# Mutating a nanobody against a glutathione S-transferase domain protein

The target is a glutathione S-transferase domain protein from Actinomycetota.

Target sequence: MTIYHIASRTDWTDALTTGAYHVSTRGRTVEQEGFIHASTAPQVAGVANAYYADAEDLVLLVIDPERLTAPLRYDAVPGADEPFPHIYGPLNADAVTGTAELRRDADGRYVFEG

Starting nanobody binder, numbered sequentially: QVQLVESGGGLVQAGGSLRLSCAASGRTSSIKTMGWFRQAPGKEREFVAAIVFVDDYTYYADSVKGRFTISRDNAKNTVYLQMNSLKPEDTAVYYCAAGTIVRIVTDPDEVDYWGQGTQVTVSS

Computed backbone of the complex, before any changes:
């Protein structure tokens, strides 16, 4: 099942110079968090609006979990109805199969139909 | 089992422009990046520009930023190098390069496939 990661465009393009992406959330690395936060398609808009509402220049990384070199776990998160995918290690760029734009609706809220 | 064929090289006066093309054929689904290197007489082959296929991100050597533009036609597995404001120091054989991993490759030893090269000569 495809999973997604909300990235700044700068963090993504920096990762293309090394082949690996190390950012877990805004301003925090996988080394600091222990894993990279990811989302299933239904979870993307909620995460974008809860944690990225004031951000600009975001890119949605489209990830094939079969290509990940790091372990993938679905972990329960307090306050969430469904577990979230967590990538326990750097995200290898070869696991990213595409990118998408996160669009805002007329009210300025992020929307995503995966 | 990828073949890269360059075209568009030639002689041009300083300040002029040229457009190079590189067509990929064979097992092109394995290609994740393409780019250009160049080699002047007596010098080592050096990185010029690259494009990453997953998102069309472009990356340039400092010496060509603002003057050269890499682009591609993804339907035809063809990349282009638009070279503007050419200088005599841009004179070199230009080589198309392809890689099979999603990463910018600036080290010639890490390139998976090379083209035959096309001569670009910039007269003063």
């Amino acid at each position: 099942m495809t999973i997604y990661h909300i990235a700044s465009r700068t963090d993504w393009t920096d990762a293309l110079t090394t082949g690996a992406y190390h950012v877990s959330t805004r301003g925090r690395t996988v080394e600091q968090e222990g894993f990279i936060h990811a989302s299933t398609a239904p979870q993307v808009a909620g995460v974008a609006n809860a944690y990225y509402a004031d951000a600009e220049d975001l890119v949605l990384l489209v990830i094939d979990p079969e290509r990940l070199t790091a372990p993938l776990r679905y972990d329960a998160v307090p306050g969430a109805d469904e577990p979230f995918p967590h990538i326990y290690g750097p995200l290898n760029a070869d696991a990213v199969t595409g990118t998408a734009e996160l669009r805002r609706d007329a009210d300025g809220r992020y929307v995503f139909e995966g | 089992q990828v073949q890269l064929v360059e075209s568009g090289g030639g002689l041009v006066q300083a300040g002029g422009s040229l457009r190079l093309s590189c067509a990929a054929s064979g097992r092109t689904s394995s290609i994740k990046t393409m780019g250009w290197f160049r080699q002047a007489p007596g010098k080592e082959r050096e990185f010029v520009a690259a494009i990453v296929f997953v998102d069309d991100y472009t990356y340039y050597a400092d010496s060509v930023k603002g003057r050269f533009t890499i682009s591609r036609d993804n339907a035809k597995n063809t990349v282009y190098l638009q070279m503007n404001s050419l200088k005599p120091e841009d004179t070199a054989v230009y080589y198309c390069a392809a890689g099979t991993i999603v990463r910018i490759v600036t080290d010639p030893d890490e390139v998976d496939y090379w083209g035959q090269g096309t001569q670009v000569t910039v007269s003063s």

All structures and binding outcomes here are computed predictions, not measurements.

## 1. V54Y, Y57N, I104M

Q: Binder Val54 rests against target Thr97 and Gly98, and binder Tyr57 against target Thr13 and Leu16. Binder Ile104 touches target Leu16, and their backbones hydrogen-bond. Do V54Y, Y57N and I104M leave predicted binding unchanged?

A: No, predicted binding drops sharply, and the starting design remains the incumbent, or best so far. No reliable pose emerges, and no single mutation can be blamed.

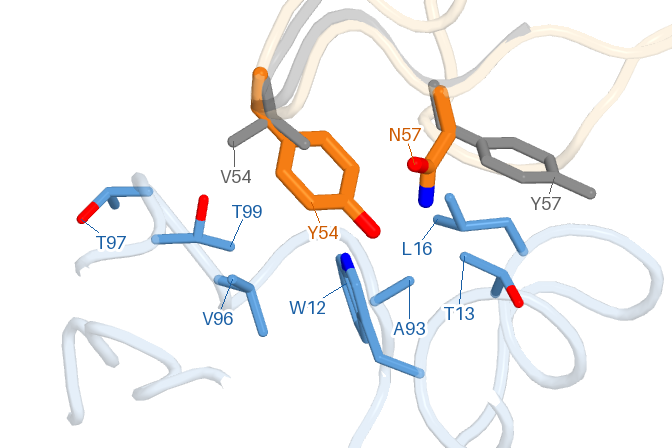
V54Y and Y57N overlaid on the earlier pose (old side chains gray, new orange), with target Thr13, Leu16 and Thr97 in blue. Each close-up shows one of several predicted models, with close polar atoms joined by dashes; a bond that most other predictions lack is treated as absent in the text.

## 2. D55V

Q: Binder Asp55, in the CDR2 loop, hydrogen-bonds to target Trp12 and touches target Thr99. What does D55V do to predicted binding?

A: It greatly weakens predicted binding, leaving the pose uncertain. Valine's side chain cannot accept a hydrogen bond, so losing the link to target Trp12 is the likely cause.

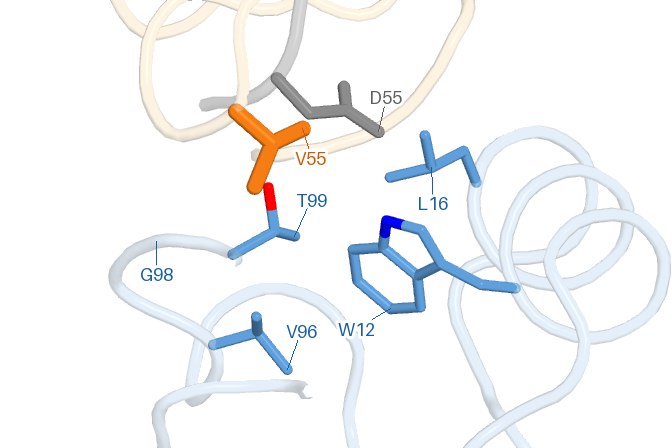
D55V with target Trp12 and Thr99.

## 3. I101Y

Q: Binder Ile101, in CDR3, only grazes target Asp94. Going by predicted binding, would I regret ordering I101Y?

A: No, predicted binding improves, and this variant becomes the incumbent. The tyrosine makes the same marginal contact, so the contacts do not explain the gain.

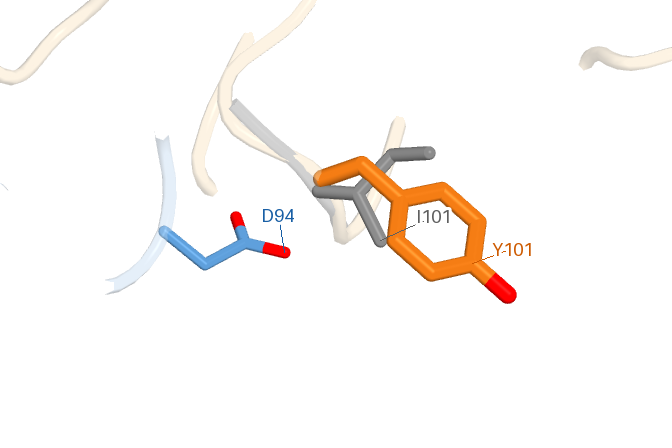
I101Y with target Asp94.

## 4. V102I, R103H, I104F

Q: Binder Val102 meets target Ala93 and Asp94, with a backbone hydrogen bond to the latter. Binder Arg103 lies against target Thr18 and Gly19, and binder Ile104 holds target Leu16. Is the V102I, R103H, I104F variant predicted to bind more tightly than the incumbent?

A: No, predicted binding is far weaker, with no dependable pose. Extra bulk at binder positions 102 and 104 may disrupt their backbone hydrogen bonds, though losing arginine could also matter.

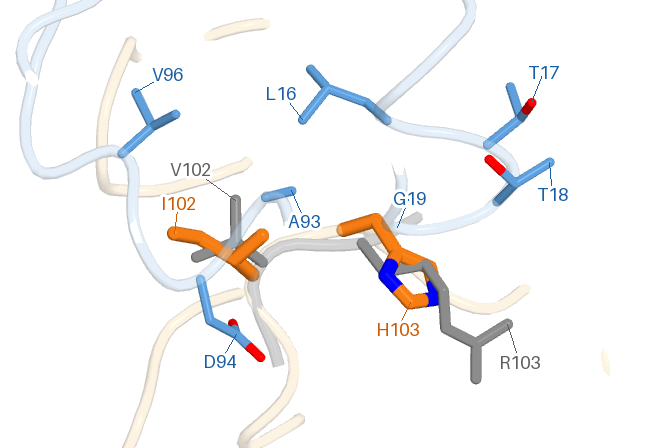
V102I and R103H overlaid on the earlier pose, with target Thr18, Gly19, Ala93 and Asp94.

## 5. Y57L

Q: Binder Tyr57 leans on Thr13 and Leu16 in a target helix. Does Y57L reduce predicted affinity?

A: Yes, predicted affinity decreases. Leucine touches the same two residues, so in this pose it may simply cover them less well than the broad ring.

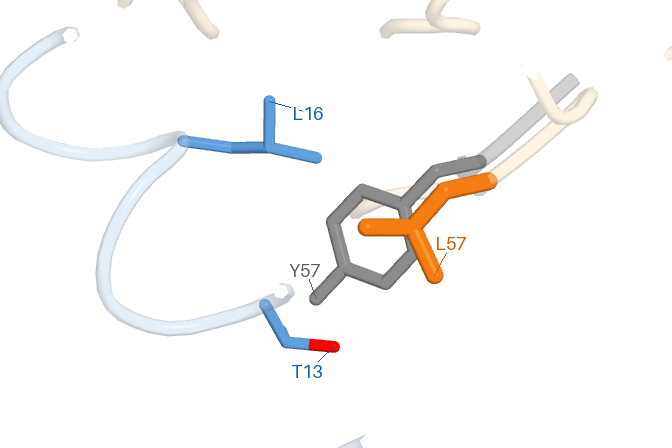
Y57L with target Thr13 and Leu16.

## 6. Y101F, V102I, R103N

Q: Binder Tyr101 brushes target Asp94, binder Val102 meets target Ala93 and Asp94, and binder Arg103 touches target Thr18 and Gly19. Do Y101F, V102I and R103N leave predicted binding unchanged?

A: No, predicted binding falls steeply, and the binder cannot be placed reliably. Asparagine may lack arginine's reach, or isoleucine may crowd its site.

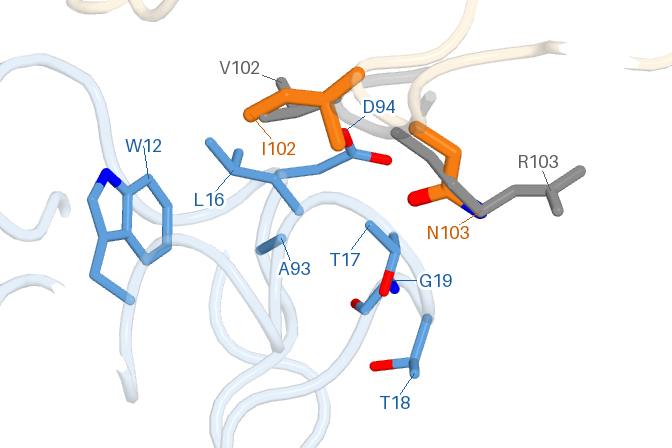
V102I and R103N with target Thr18, Gly19, Ala93 and Asp94.

## 7. Y101F, V102T, R103D

Q: The same binder stretch, Tyr101 to Arg103, runs from target Asp94 and Ala93 to target Thr18 and Gly19. What do Y101F, V102T and R103D do to predicted binding?

A: They weaken it severely, and the prediction gives no clear pose. Plausible costs are a hydroxyl replacing one of valine's packing methyls and a short acid replacing arginine.

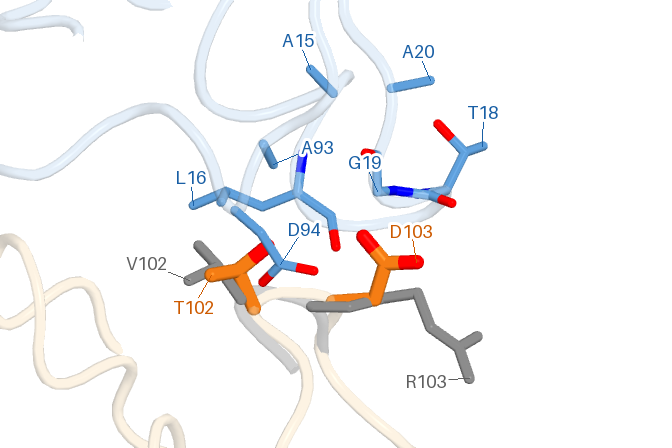
V102T and R103D overlaid on the earlier pose, with target Thr18, Gly19, Ala93 and Asp94.

## 8. S30R, Y101T, V105T

Q: Binder Ser30 and Val105 make no consistent target contact, and binder Tyr101 skims target Asp94. Would the predictions make me regret ordering S30R, Y101T and V105T?

A: Probably; predicted binding gets much worse, and the pose is unresolved. The sparse original contacts do not explain this, though loop shape might change.

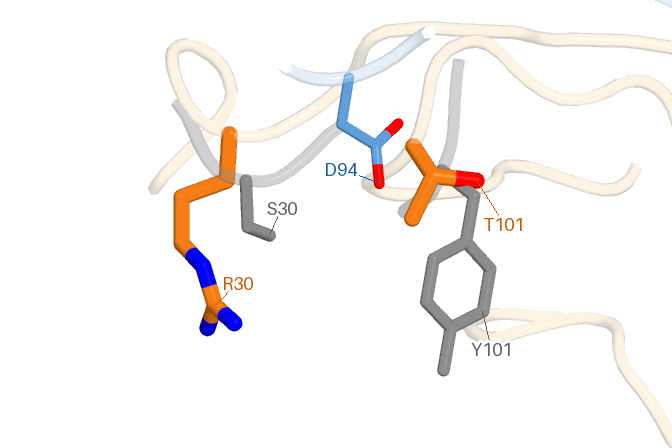
Y101T and S30R with target Asp94.

## 9. V54F

Q: In the incumbent, binder Val54 sits against target strand residues Val96, Thr97 and Gly98. Is the V54F variant predicted to bind more tightly?

A: No, predicted binding is much weaker, without a credible pose. Both side chains are hydrophobic, which suggests that the ring is too large to fit against this strand.

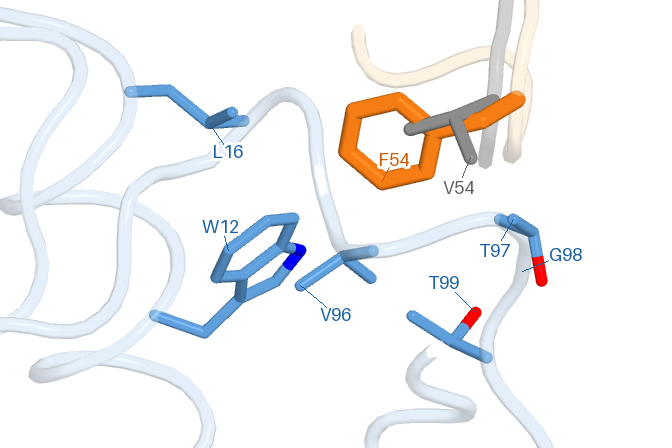
V54F overlaid on the earlier pose, with target Val96, Thr97 and Gly98.

## 10. V54I, Y57L, R103K

Q: Binder Val54 touches target Val96 to Gly98, binder Tyr57 target Thr13 and Leu16, and binder Arg103 target Thr18 and Gly19. Do V54I, Y57L and R103K reduce predicted affinity?

A: Yes, predicted affinity decreases, although a pose survives. Binder Ile54 touches target Trp12, Val96 and Thr97, while the leucine and lysine keep the old partners. Y57L is unfavorable alone and may account for the loss.

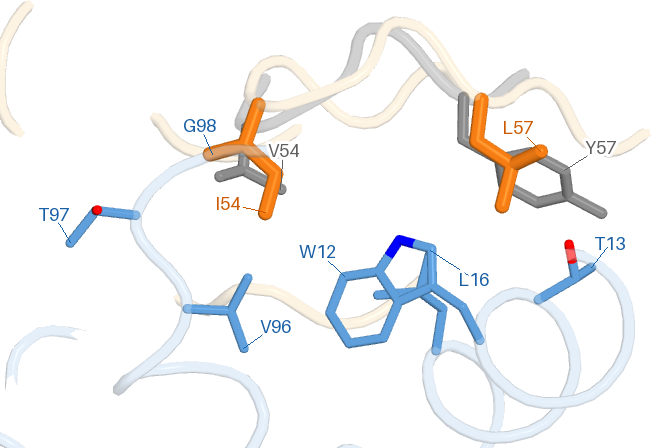
V54I and Y57L with target Trp12, Thr13, Leu16, Val96 and Thr97.

## 11. V54T, Y57R, R103Q

Q: Binder Val54 again starts against the target strand, binder Tyr57 against the target helix, and binder Arg103 against target Thr18 and Gly19. Do V54T, Y57R and R103Q leave predicted binding unchanged?

A: No, predicted binding plunges, with no trustworthy pose. This set may offer too little nonpolar packing surface, but the individual effects cannot be separated.

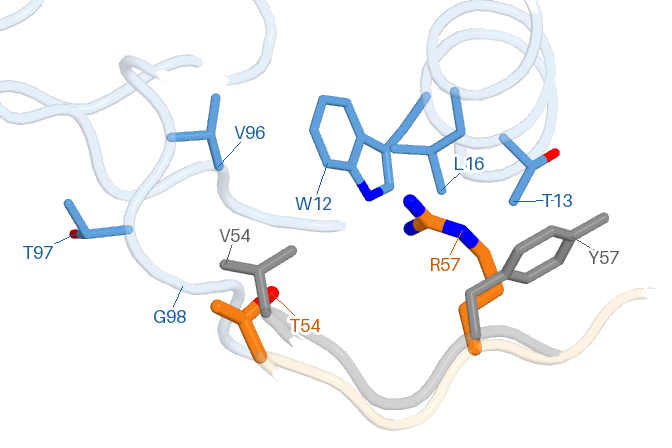
V54T and Y57R overlaid on the earlier pose, with target Thr13, Leu16, Val96 and Thr97.

## 12. R103L

Q: Binder Arg103 lies across target Thr18 and Gly19, where a helix ends. What does R103L do to predicted binding?

A: It greatly weakens predicted binding and leaves the placement in doubt. Hydrophobicity alone appears insufficient here, and arginine's length or polar, charged tip probably matters.

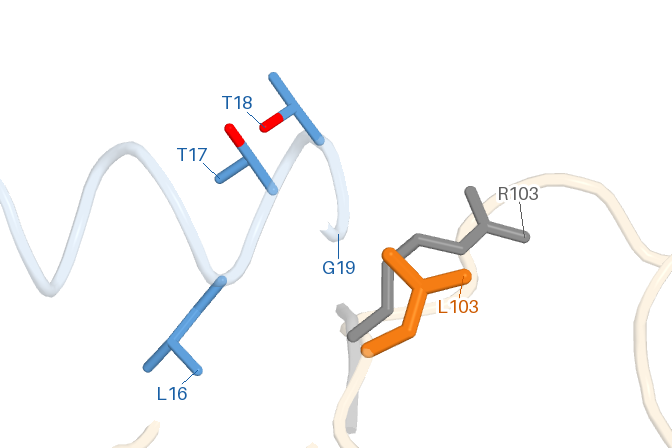
R103L with target Thr17, Thr18 and Gly19.

## 13. V52Y, Y101R, R103I

Q: Binder Val52 touches target Leu16, binder Tyr101 grazes target Asp94, and binder Arg103 meets target Thr18 and Gly19. On predicted binding, would I regret ordering V52Y, Y101R and R103I?

A: Probably; predicted binding is far worse, and no convincing pose appears. R103I resembles the unfavorable R103L, though the other mutations may contribute.

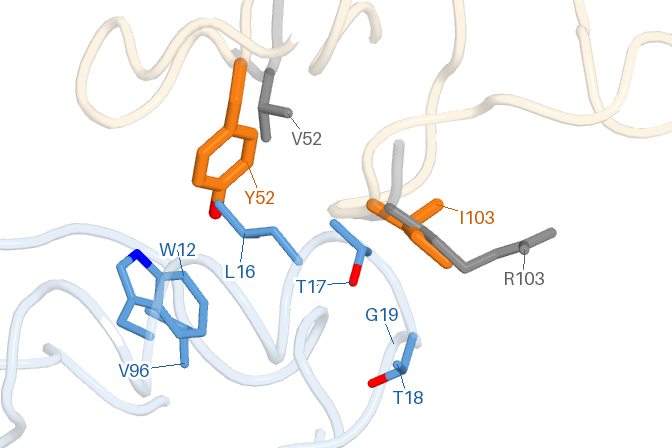
R103I and V52Y with target Leu16, Thr18 and Gly19.

## 14. Y57F, V102E, R103E

Q: Binder Tyr57 contacts target Thr13 and Leu16, binder Val102 target Ala93 and Asp94, and binder Arg103 target Thr18 and Gly19. Is the Y57F, V102E, R103E variant predicted to bind more tightly than the incumbent?

A: No, predicted binding is far weaker, and the new contacts are unknown. Repulsion between binder Glu102 and target Asp94 is one plausible cause, and losing arginine is another.

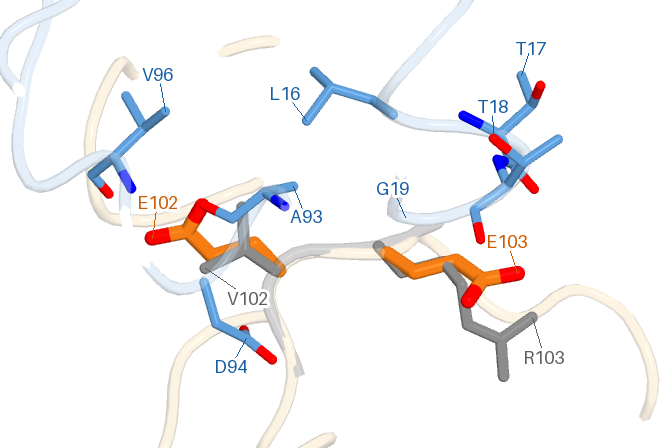
R103E and V102E overlaid on the earlier pose, with target Thr18, Gly19, Ala93 and Asp94.

## 15. V52I, G99R, Y101I

Q: Binder Val52 touches target Leu16, binder Gly99 has no regular target partner, and binder Tyr101 brushes target Asp94. Do V52I, G99R and Y101I reduce predicted affinity?

A: Yes, predicted affinity falls sharply, with no reliable placement. Y101I reverses an earlier gain, and replacing a flexible glycine may also distort CDR3.

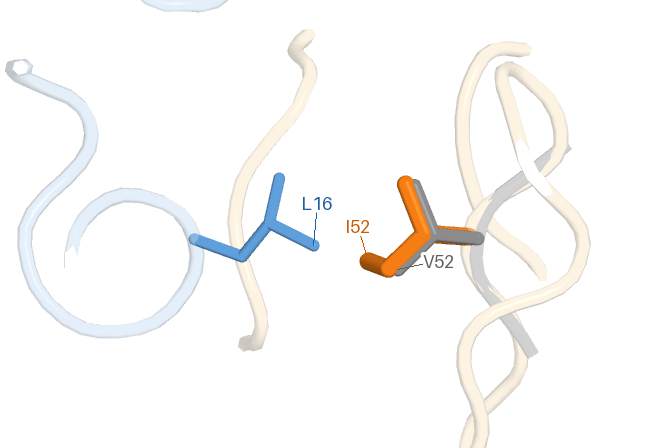
V52I with target Leu16.

## 16. F53S, Y101A, D109S

Q: Binder Phe53 and Asp109 lack consistent target contacts, and binder Tyr101 just reaches target Asp94. Do F53S, Y101A and D109S leave predicted binding unchanged?

A: No, predicted binding goes up, and all three mutations enter the incumbent. Neither serine engages the target consistently, and binder Ala101 still only grazes target Asp94. The contacts leave the gain unexplained, but the tyrosine is evidently dispensable in this combination.

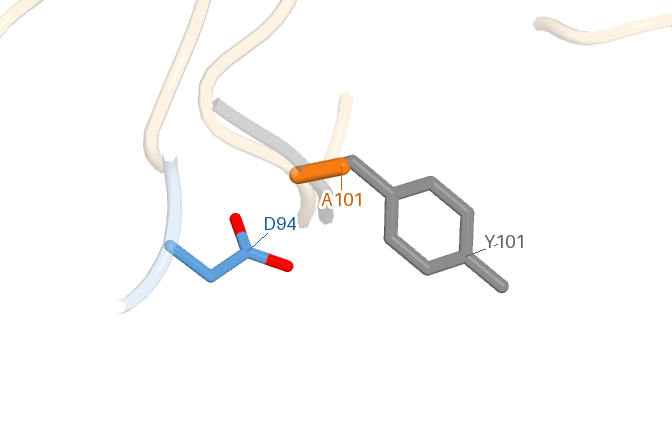
Y101A with target Asp94.

## 17. Y57G, V105I, T106K

Q: Binder Tyr57 rests on target Thr13 and Leu16, while binder Val105 and Thr106 have no regular target partners. What do Y57G, V105I and T106K do to predicted binding?

A: They strengthen predicted binding, and all three are kept. None of the new residues holds a target contact. However, binder Tyr59 now meets target Leu16, binder Val102 reaches target Trp12, and binder Arg103 hydrogen-bonds to the backbone of target Thr17. Unlike leucine, glycine may clear enough room for the binder to resettle, although no variant tests Y57G alone.

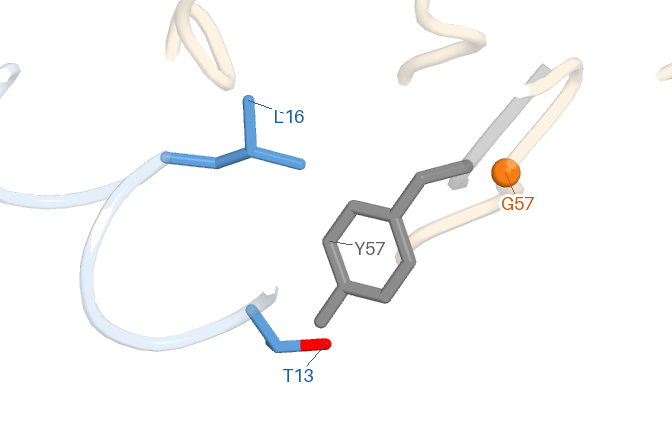
Y57G with target Thr13 and Leu16.

## The best design

Final sequence: QVQLVESGGGLVQAGGSLRLSCAASGRTSSIKTMGWFRQAPGKEREFVAAIVSVDDGTYYADSVKGRFTISRDNAKNTVYLQMNSLKPEDTAVYYCAAGTAVRIIKDPSEVDYWGQGTQVTVSS

Variant 17 carries F53S, Y57G, I101A, V105I, T106K and D109S relative to the starting design. Its predicted binding is far better, and its interface is modelled with moderate confidence.

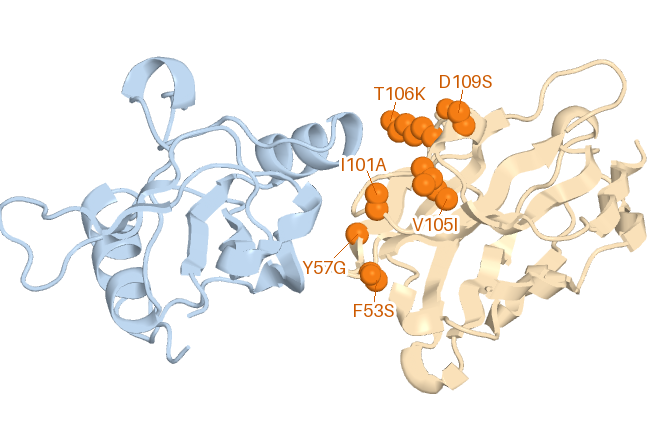
The final complex, with the target pale blue, the binder pale orange and side chains that differ from the start as orange spheres.

## What this target wants from a binder

In CDR3, the predictions favor keeping binder Val102, Arg103 and Ile104. The compact, nonpolar valine fits against target Trp12, Ala93 and Asp94, the isoleucine covers target Leu16, and both make backbone hydrogen bonds. Between them, the long arginine reaches target Thr17 and Gly19.

In CDR2, they favor a small hydrophobic residue at binder position 54, whose backbone ends up bonded to that of target Thr99, and a hydrogen-bond acceptor at binder position 55 for target Trp12. Target Thr13 and Leu16 appear to prefer an aromatic partner, first binder Tyr57 and finally binder Tyr59.

The predictions argue most directly against a bulky ring at binder position 54, valine at 55, and leucine at 57 or 103. Acids at binder positions 102 and 103 also look risky, though they appear only in combinations. Every predicted gain leaves binder Val54, Asp55, Val102, Arg103 and Ile104 intact and changes the residues around them.